Target (corrinoid adenosyltransferase): MTVNLTRIYTKLGDGGETHLGDMSRVPKTHPRIEAYGAVDELNAQLGVTLTVAGLPEAYAAWLRRVQNDLFDVGADLAVPHGGDRDRLRVHAGYTTWLEQACDEVNAGLAPLKSFVLPGGTPAAAHLHVARTVCRRAERRALGVDDGNPEVVRYLNRLSDLLFILSRGANGGDEPLWEPGASHQPPPPGAQDS

Starting binder (a nanobody): DVQLQASGGGSVQAGGSLRLSCVASQNIFERSSSGWYRQVPGSQRERVALIFGSLTFYAGSVEGRFTISRDNAKNSIYLQMNNLKPEDSAVYYCRAEKRGVYWGQGTQVTVSS

Predicted complex (target, then binder):
Amino acid sequence: MTVNLTRIYTKLGDGGETHLGDMSRVPKTHPRIEAYGAVDELNAQLGVTLTVAGLPEAYAAWLRRVQNDLFDVGADLAVPHGGDRDRLRVHAGYTTWLEQACDEVNAGLAPLKSFVLPGGTPAAAHLHVARTVCRRAERRALGVDDGNPEVVRYLNRLSDLLFILSRGANGGDEPLWEPGASHQPPPPGAQDS
Amino acid sequence: DVQLQASGGGSVQAGGSLRLSCVASQNIFERSSSGWYRQVPGSQRERVALIFGSLTFYAGSVEGRFTISRDNAKNSIYLQMNNLKPEDSAVYYCRAEKRGVYWGQGTQVTVSS
């Protein structure tokens, strides 16, 4: 089926309402719309990450797969439970694949000694931004009544993958949190020579 | 310095099979982004297959016909190419990415029909 877009915009949403996937009308602040929008933003952020020089090719391939799977997540979020029984639904296999990718990258990383400061290489920094957007999308998905729990599981695991990829993109040399460091007086004689 | 040496190319009729090999001078394929690329003269090099750990990816044009594999003991990756088509004719390059990007010199595959 080819989508036929004859006009780029409409005024149907100008009054603060929009449609769910089952054609019911809801406020734009409806929890399903909030969750869908957060997933859309996450997917756009992955697109930004994919443009960054130095992103490993395996990571790029995985993120493109994730972008496609996030359309499935969005479609699942857009349809209330009890609607179209034949609609595409996110299943456990989506999350299992993320776990396999996590395990493969994590096996080559040393254990952390502290919390990570988000940043490092440009690729790692963008992966961290995507991670935090993903965590917000998960919180929004949790707010959806009668939502598919596999969506929340997927988003939770995806944030783990994005974290692990950020570590991989830093080669395991990520900056670490030093609690209270800016407010500790230097010991006598500890000044840089 | 890591050196990659690709081999196993040749001429084959459509429907045939070839197995490409890429041997590294050091252990580089374990836990690295490794794969096969191909190039026709005058075109950009295209990704054919990748392997990272147990995860694999294939270009749509080769999925179901090509299989990438790795043997860590031999510092090697392979590309098994089945049901070859004339459009698969190209120079095939292996690539590894682990603190830097390393390319093999390529091996010619020619599929006639």

The site was a mostly helical patch of the target, with two acidic residues, E57 and E104, and a nonpolar surface around A58, A61, W62, A101 and V105. The binder's CDR2 covered that surface with F52, L55 and F57, and its S54 hydrogen-bonded to E104. The binder's Y37, R47, L50, R95 and E97 gathered around target E57. In CDR1, S33 hydrogen-bonded to the backbone of target A58, and R31 lay against target A107.

All structures and binding outcomes here were computed, and none was measured. Residues are numbered sequentially along each chain, not by an antibody scheme. Each step made swaps in the template, the best binder up to that point, and was compared with it.

## Step 1: G53I+L55I+T56K

In CDR2, G53 only grazed target E104, L55 packed against target W62, Q100, A101 and E104, and T56 had no consistent partner. The variant was predicted to bind much more weakly and was dropped. No reliable pose emerged. Branched side chains at 53 and 55 may have crowded the loop, but the three effects could not be separated.

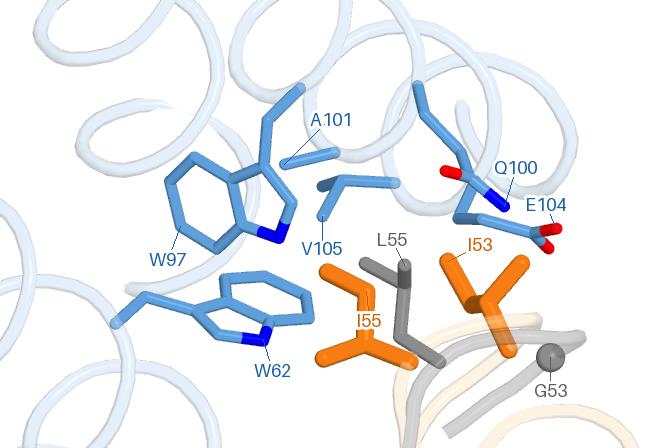
L55I and G53I overlaid on the template's pose near target W62, A101 and E104, with old side chains gray, new ones orange and target residues blue. Each close-up shows one of several predicted models, with close polar atoms joined by dashes; the text follows the consensus of the predictions, so the two can differ.

## Step 2: G53Q+S54A+R95F

G53 brushed target E104, S54 hydrogen-bonded to it through backbone and side chain, and R95 formed a salt bridge with target E57. Predicted affinity was far lower, so the starting design remained the template. The model could not place the variant with confidence. Losing a hydroxyl and a positive charge beside the two glutamates could have contributed, as could replacing the glycine.

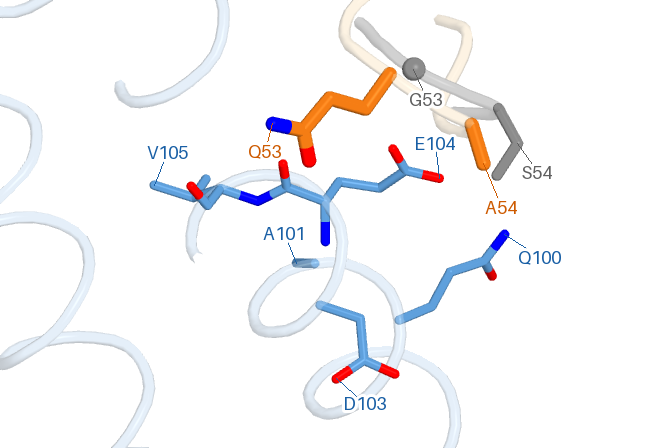
G53Q and S54A overlaid on the template's pose, with target D103, E104 and V105.

## Step 3: F57V

The binder's F57 rested on target A61. With valine there, the design was predicted to bind more tightly and became the template. V57 still packed on A61, so the contacts did not explain the gain; a compact side chain may simply fit this spot more easily. In the new template, R95 only grazed target E57, and R31 formed a salt bridge with target E104.

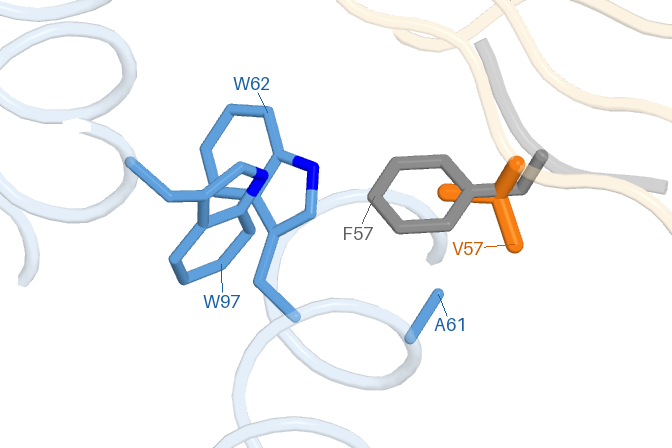
F57V beside target A61, W62 and W97.

## Step 4: R95N

R95, at the base of CDR3, made only marginal contact with target E57. Asparagine gave a much lower predicted affinity and was not kept. There was no dependable pose to inspect. The arginine may matter through longer-range attraction to E57, or by supporting the binder's own loop.

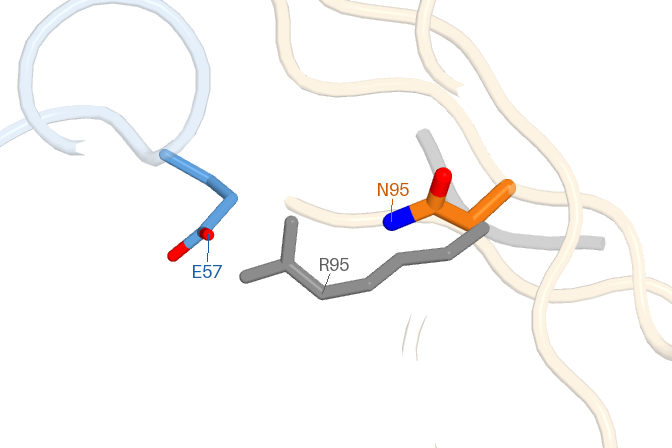
R95N and target E57.

## Step 5: G53A

G53 had just its glancing contact with target E104. Adding one methyl group left the binder predicted to bind far more weakly, and the glycine stayed. No convincing pose was found. Glycine can adopt backbone angles that are unfavorable for other residues, so the CDR2 turn probably needed that freedom or had no room for a side chain.

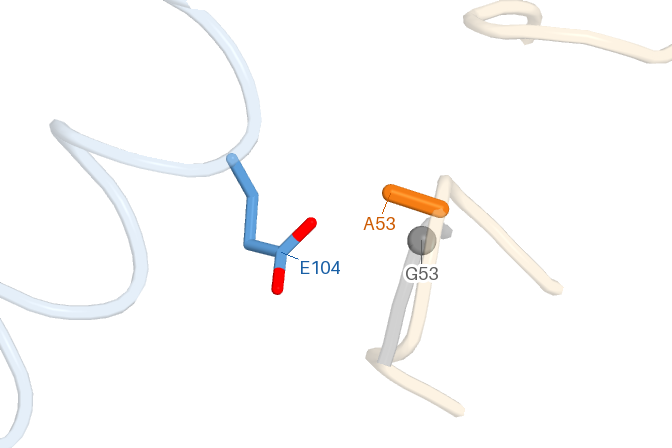
G53A next to target E104.

## Step 6: S54R+V57L+R95N

S54 hydrogen-bonded to target E104, V57 sat on target A61, and R95 skimmed target E57. Predicted affinity fell sharply, and the template was unchanged.

R54 kept the backbone hydrogen bond to E104 and added packing and a salt bridge. L57 reached target R65 as well as A61, while N95 had no stable contact. The binder's L50 shifted from target E57 to A58, and its R47 came to lie on target A61. R95N, already costly alone in step 4, was the likeliest cause, and the new contacts did not make up for the loss.

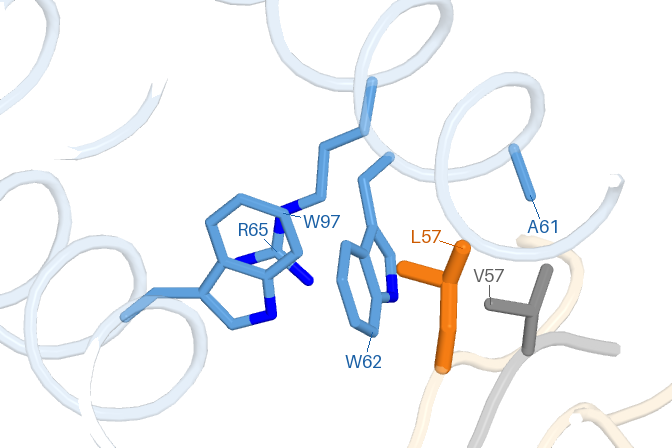
V57L with target A61, W62, R65 and W97.

## Step 7: L50A

The binder's L50 packed against target E57. The alanine variant was predicted to bind much more weakly and was set aside. Its pose was uncertain, but so short a side chain probably left a gap where leucine had covered the nonpolar stem of the glutamate.

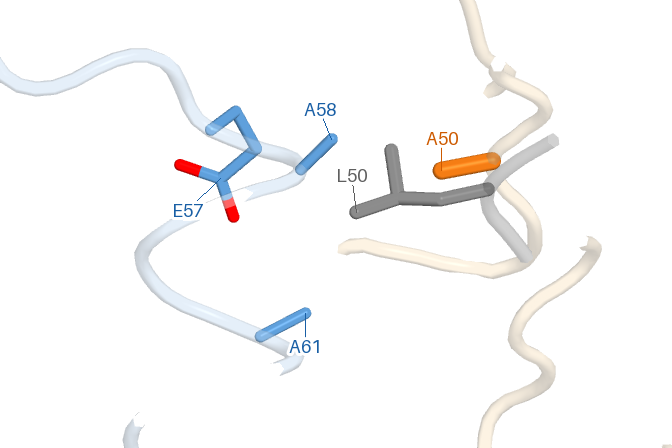
L50A near target E57, A58 and A61.

## Step 8: R31H+L50I+S54R

R31 touched target A107 and paired with target E104, L50 lay on target E57, and S54 hydrogen-bonded to E104. Predicted affinity was higher, and all three swaps were carried into the template.

H31 gave up the salt bridge and packed on target A107 and G108. R54 now supplied a salt bridge to E104, packed against it and retained the backbone hydrogen bond. I50 covered both target E57 and A58, and the binder's E97 gained packing on E57. Broader packing and a better-placed charge may both have helped, though no swap could be credited alone.

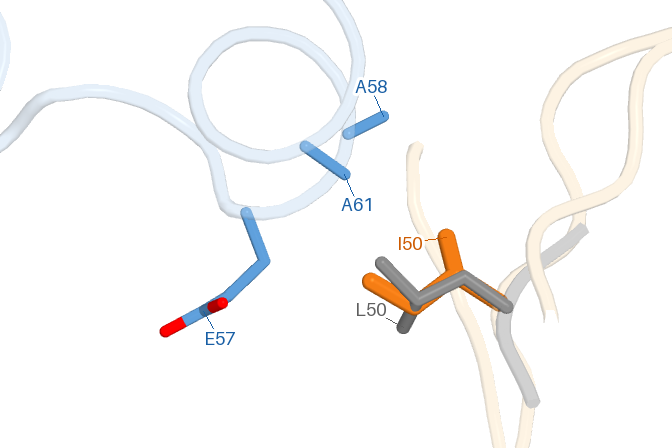
L50I beside target E57, A58 and A61.

## Step 9: G53Q+R95E+E97S

G53 and R95 lightly touched target E104 and E57, respectively. The binder's E97 packed on target P56 and E57 and hydrogen-bonded to the E57 backbone. This combination was predicted to bind far more weakly and was discarded. It yielded no trustworthy pose. Besides replacing the sensitive glycine, it put a negative charge near E57 and shortened residue 97, any of which could have hurt.

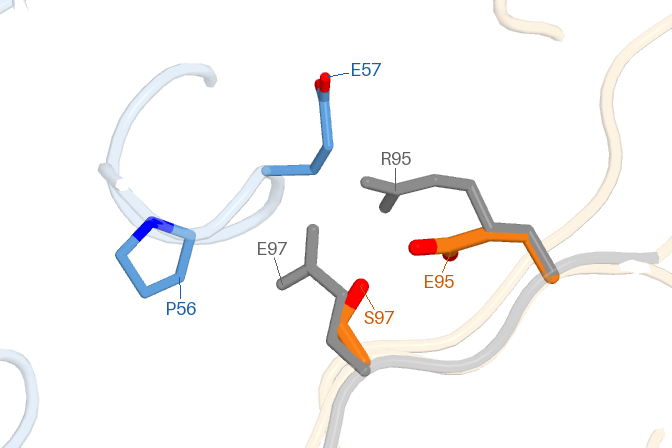
E97S and R95E overlaid on the template's pose, with target P56 and E57.

## Step 10: L55N+E97D+R99K

L55 nestled among target W62, Q100, A101 and E104, E97 held target P56 and E57, and R99 had no regular contact. The template stood, as predicted affinity was much lower. No pose could be assigned confidently. Asparagine is a poor match for a largely nonpolar surface, and aspartate may have been too short to reach the E57 backbone.

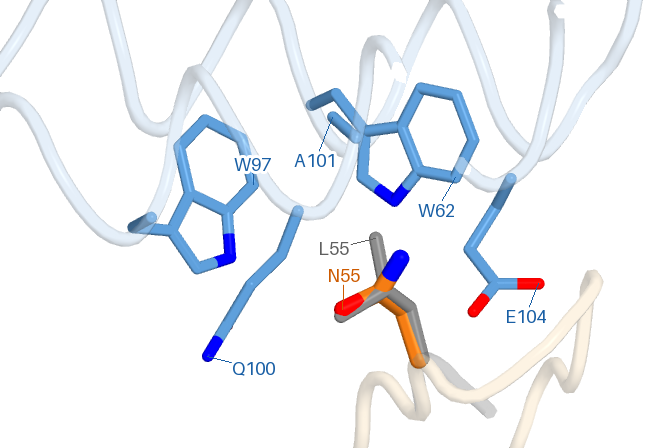
L55N overlaid on the template's pose, among target W62, Q100, A101 and E104.

## Step 11: G53S+R54H+L55D

All three old residues met target E104: G53 faintly, R54 through a salt bridge, packing and a backbone hydrogen bond, and L55 as part of its patch by target W62. The variant was predicted to bind much more weakly and went no further. Its placement was unresolved. Trading a positive charge for a negative one beside E104 was probably unfavorable, on top of losing the glycine.

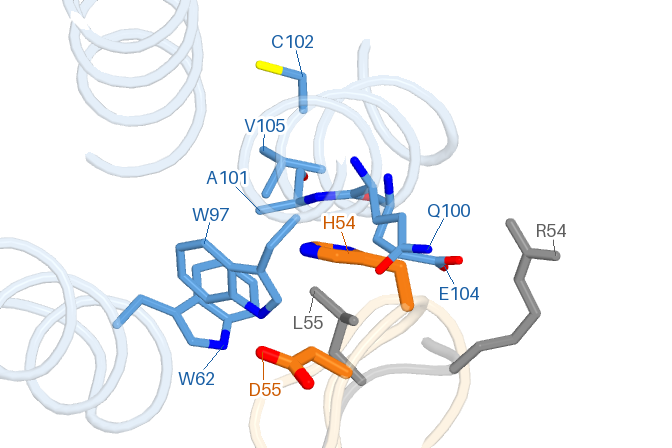
L55D and R54H overlaid on the template's pose, near target W62, A101 and E104.

## Step 12: I50T+L55F+R95L

I50 covered target E57 and A58, L55 lay between target W62 and E104, and R95 grazed E57. A large drop in predicted affinity left the template as it was. Without a reliable pose, the cause stayed open: threonine offers less nonpolar surface, phenylalanine needs more room, and leucine lacks the arginine's charge.

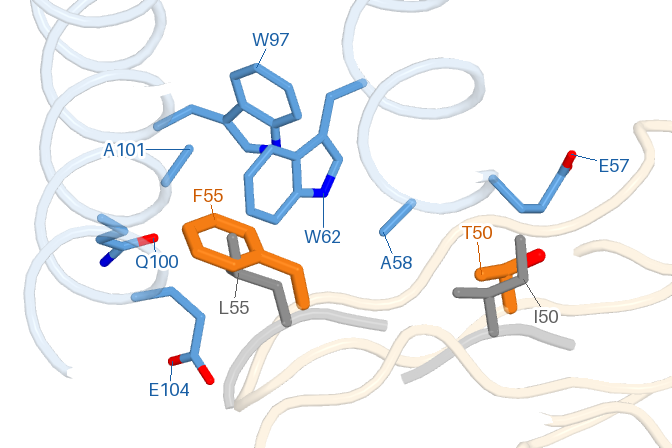
L55F and I50T with target E57, A58, W62, A101 and E104.

## Step 13: F52L

F52 spanned target A58, Y59, W62, E104 and V105. With leucine, the binder was predicted to bind more weakly, so phenylalanine was retained. L52 reached the same residues, but the binder's R54 no longer packed on E104. The aromatic ring probably filled the space more fully and may have helped position the loop.

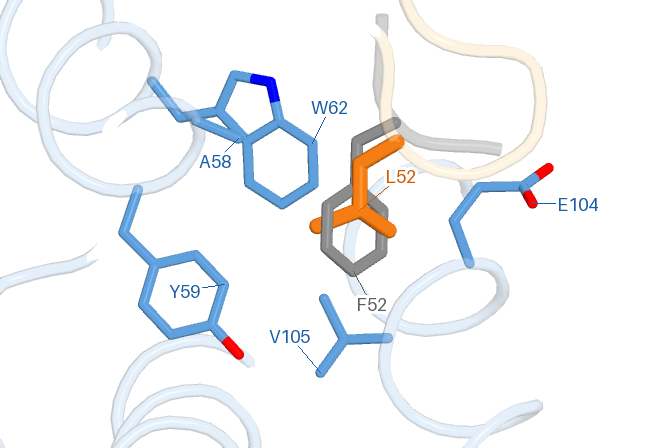
F52L among target A58, Y59, W62, E104 and V105.

## Step 14: L55Y

L55 packed on target W62, Q100, A101 and E104. Predicted affinity was far lower with tyrosine, which was not adopted. The model settled on no clear pose. The large, polar-tipped ring probably did not fit, and the earlier variants at 55 were also consistent with a need for leucine's shape and nonpolar character.

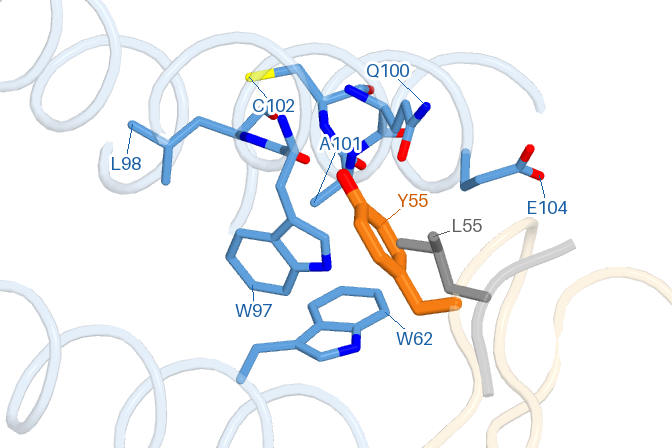
L55Y overlaid on the template's pose, with target W62, W97, Q100, A101 and E104.

## Step 15: G53L

G53 still made only slight contact with target E104. The leucine variant was predicted to bind much more weakly and was dropped. As with alanine, no dependable pose appeared, which again suggested a tight or conformationally demanding turn.

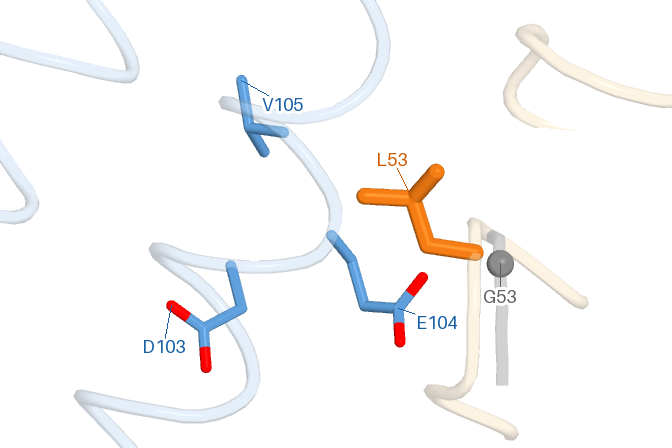
G53L overlaid on the template's pose, beside target D103, E104 and V105.

## Step 16: R54I

R54 engaged target E104 through packing, a salt bridge and a backbone hydrogen bond. Isoleucine lowered the predicted affinity, and arginine stayed. I54 preserved the packing and the hydrogen bond, which pointed to the missing charge pair as the likely cost.

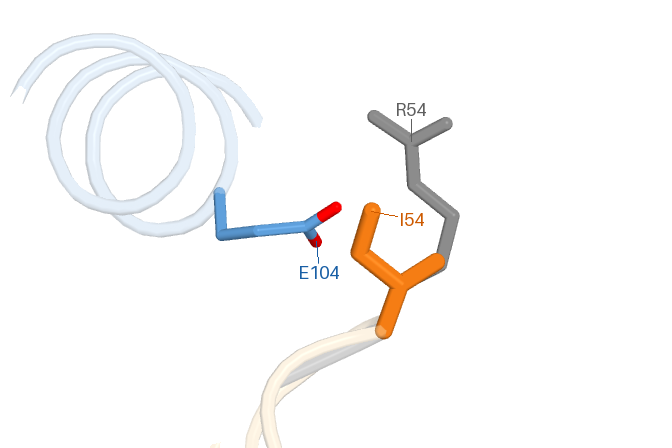
R54I against target E104.

## Step 17: R54N+V57I+R95Y

R54 paired with target E104, V57 touched target A61, and R95 brushed target E57. Together the swaps gave a much lower predicted affinity, and none was kept. The pose was indeterminate. Removing two positive charges facing an acidic site was a plausible cause, while the effect of V57I could not be isolated.

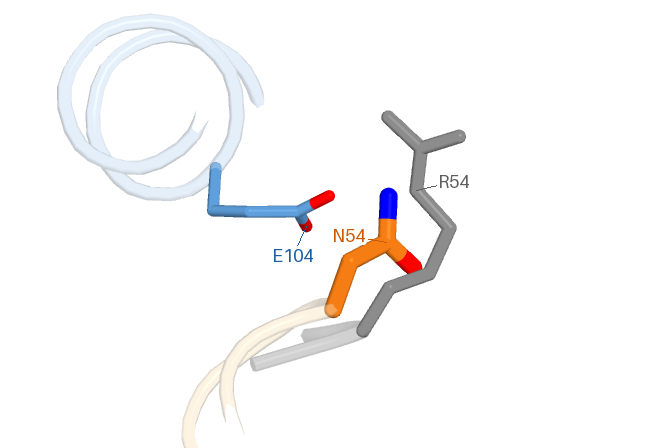
R54N overlaid on the template's pose, next to target E104.

## Step 18: H31S+V57Y+E97Y

H31 lay on target A107 and G108, V57 on target A61, and E97 on target P56 and E57. The variant was predicted to bind far more weakly, leaving the template in place. No credible pose was obtained. Serine may have lost the CDR1 packing, and either tyrosine may have been too bulky.

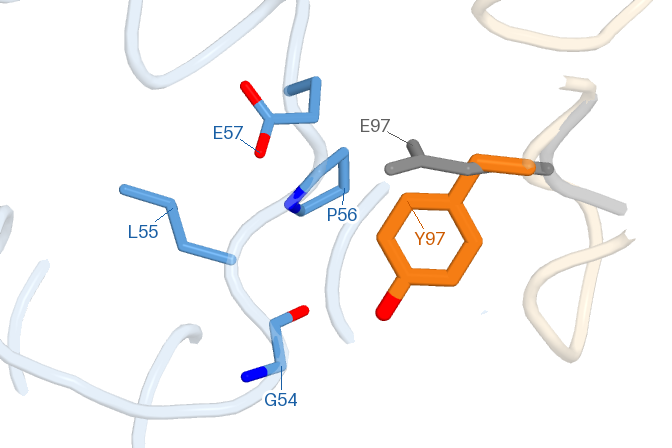
E97Y overlaid on the template's pose, with the target's G54, L55, P56 and E57.

## What the predictions favor

The best design was the template from step 8, carrying R31H+L50I+S54R+F57V. It was predicted to bind much more tightly than the starting nanobody, with a confidently modelled interface.

Final binder: DVQLQASGGGSVQAGGSLRLSCVASQNIFEHSSSGWYRQVPGSQRERVAIIFGRLTVYAGSVEGRFTISRDNAKNSIYLQMNNLKPEDSAVYYCRAEKRGVYWGQGTQVTVSS

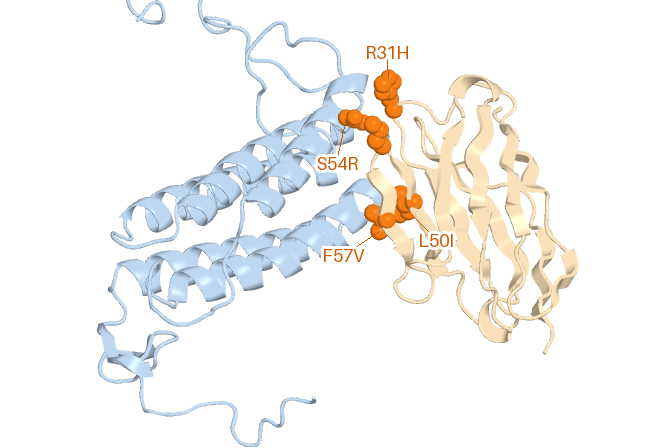
The final complex, with the target pale blue, the binder pale orange and the side chains that differ from the start as orange spheres.

Against this target, the predictions favor a closely fitted, nonpolar CDR2: an aromatic ring at 52 and leucine at 55 by target W62, compact valine at 57 on target A61, and isoleucine or leucine at 50 over target E57. They also favor positive charge toward the two glutamates, with R54 at target E104 and R95 retained near E57 despite its marginal contact.

The binder's R47 salt bridge to target E57, its S33 and E97 hydrogen bonds to the target backbone, and H31 on target A107 and G108 completed the modelled interface, though none was tested alone. The predictions argue against any side chain in place of G53, a small residue at 50, bulky or polar replacements for L55, and giving up the arginine at 54 or 95.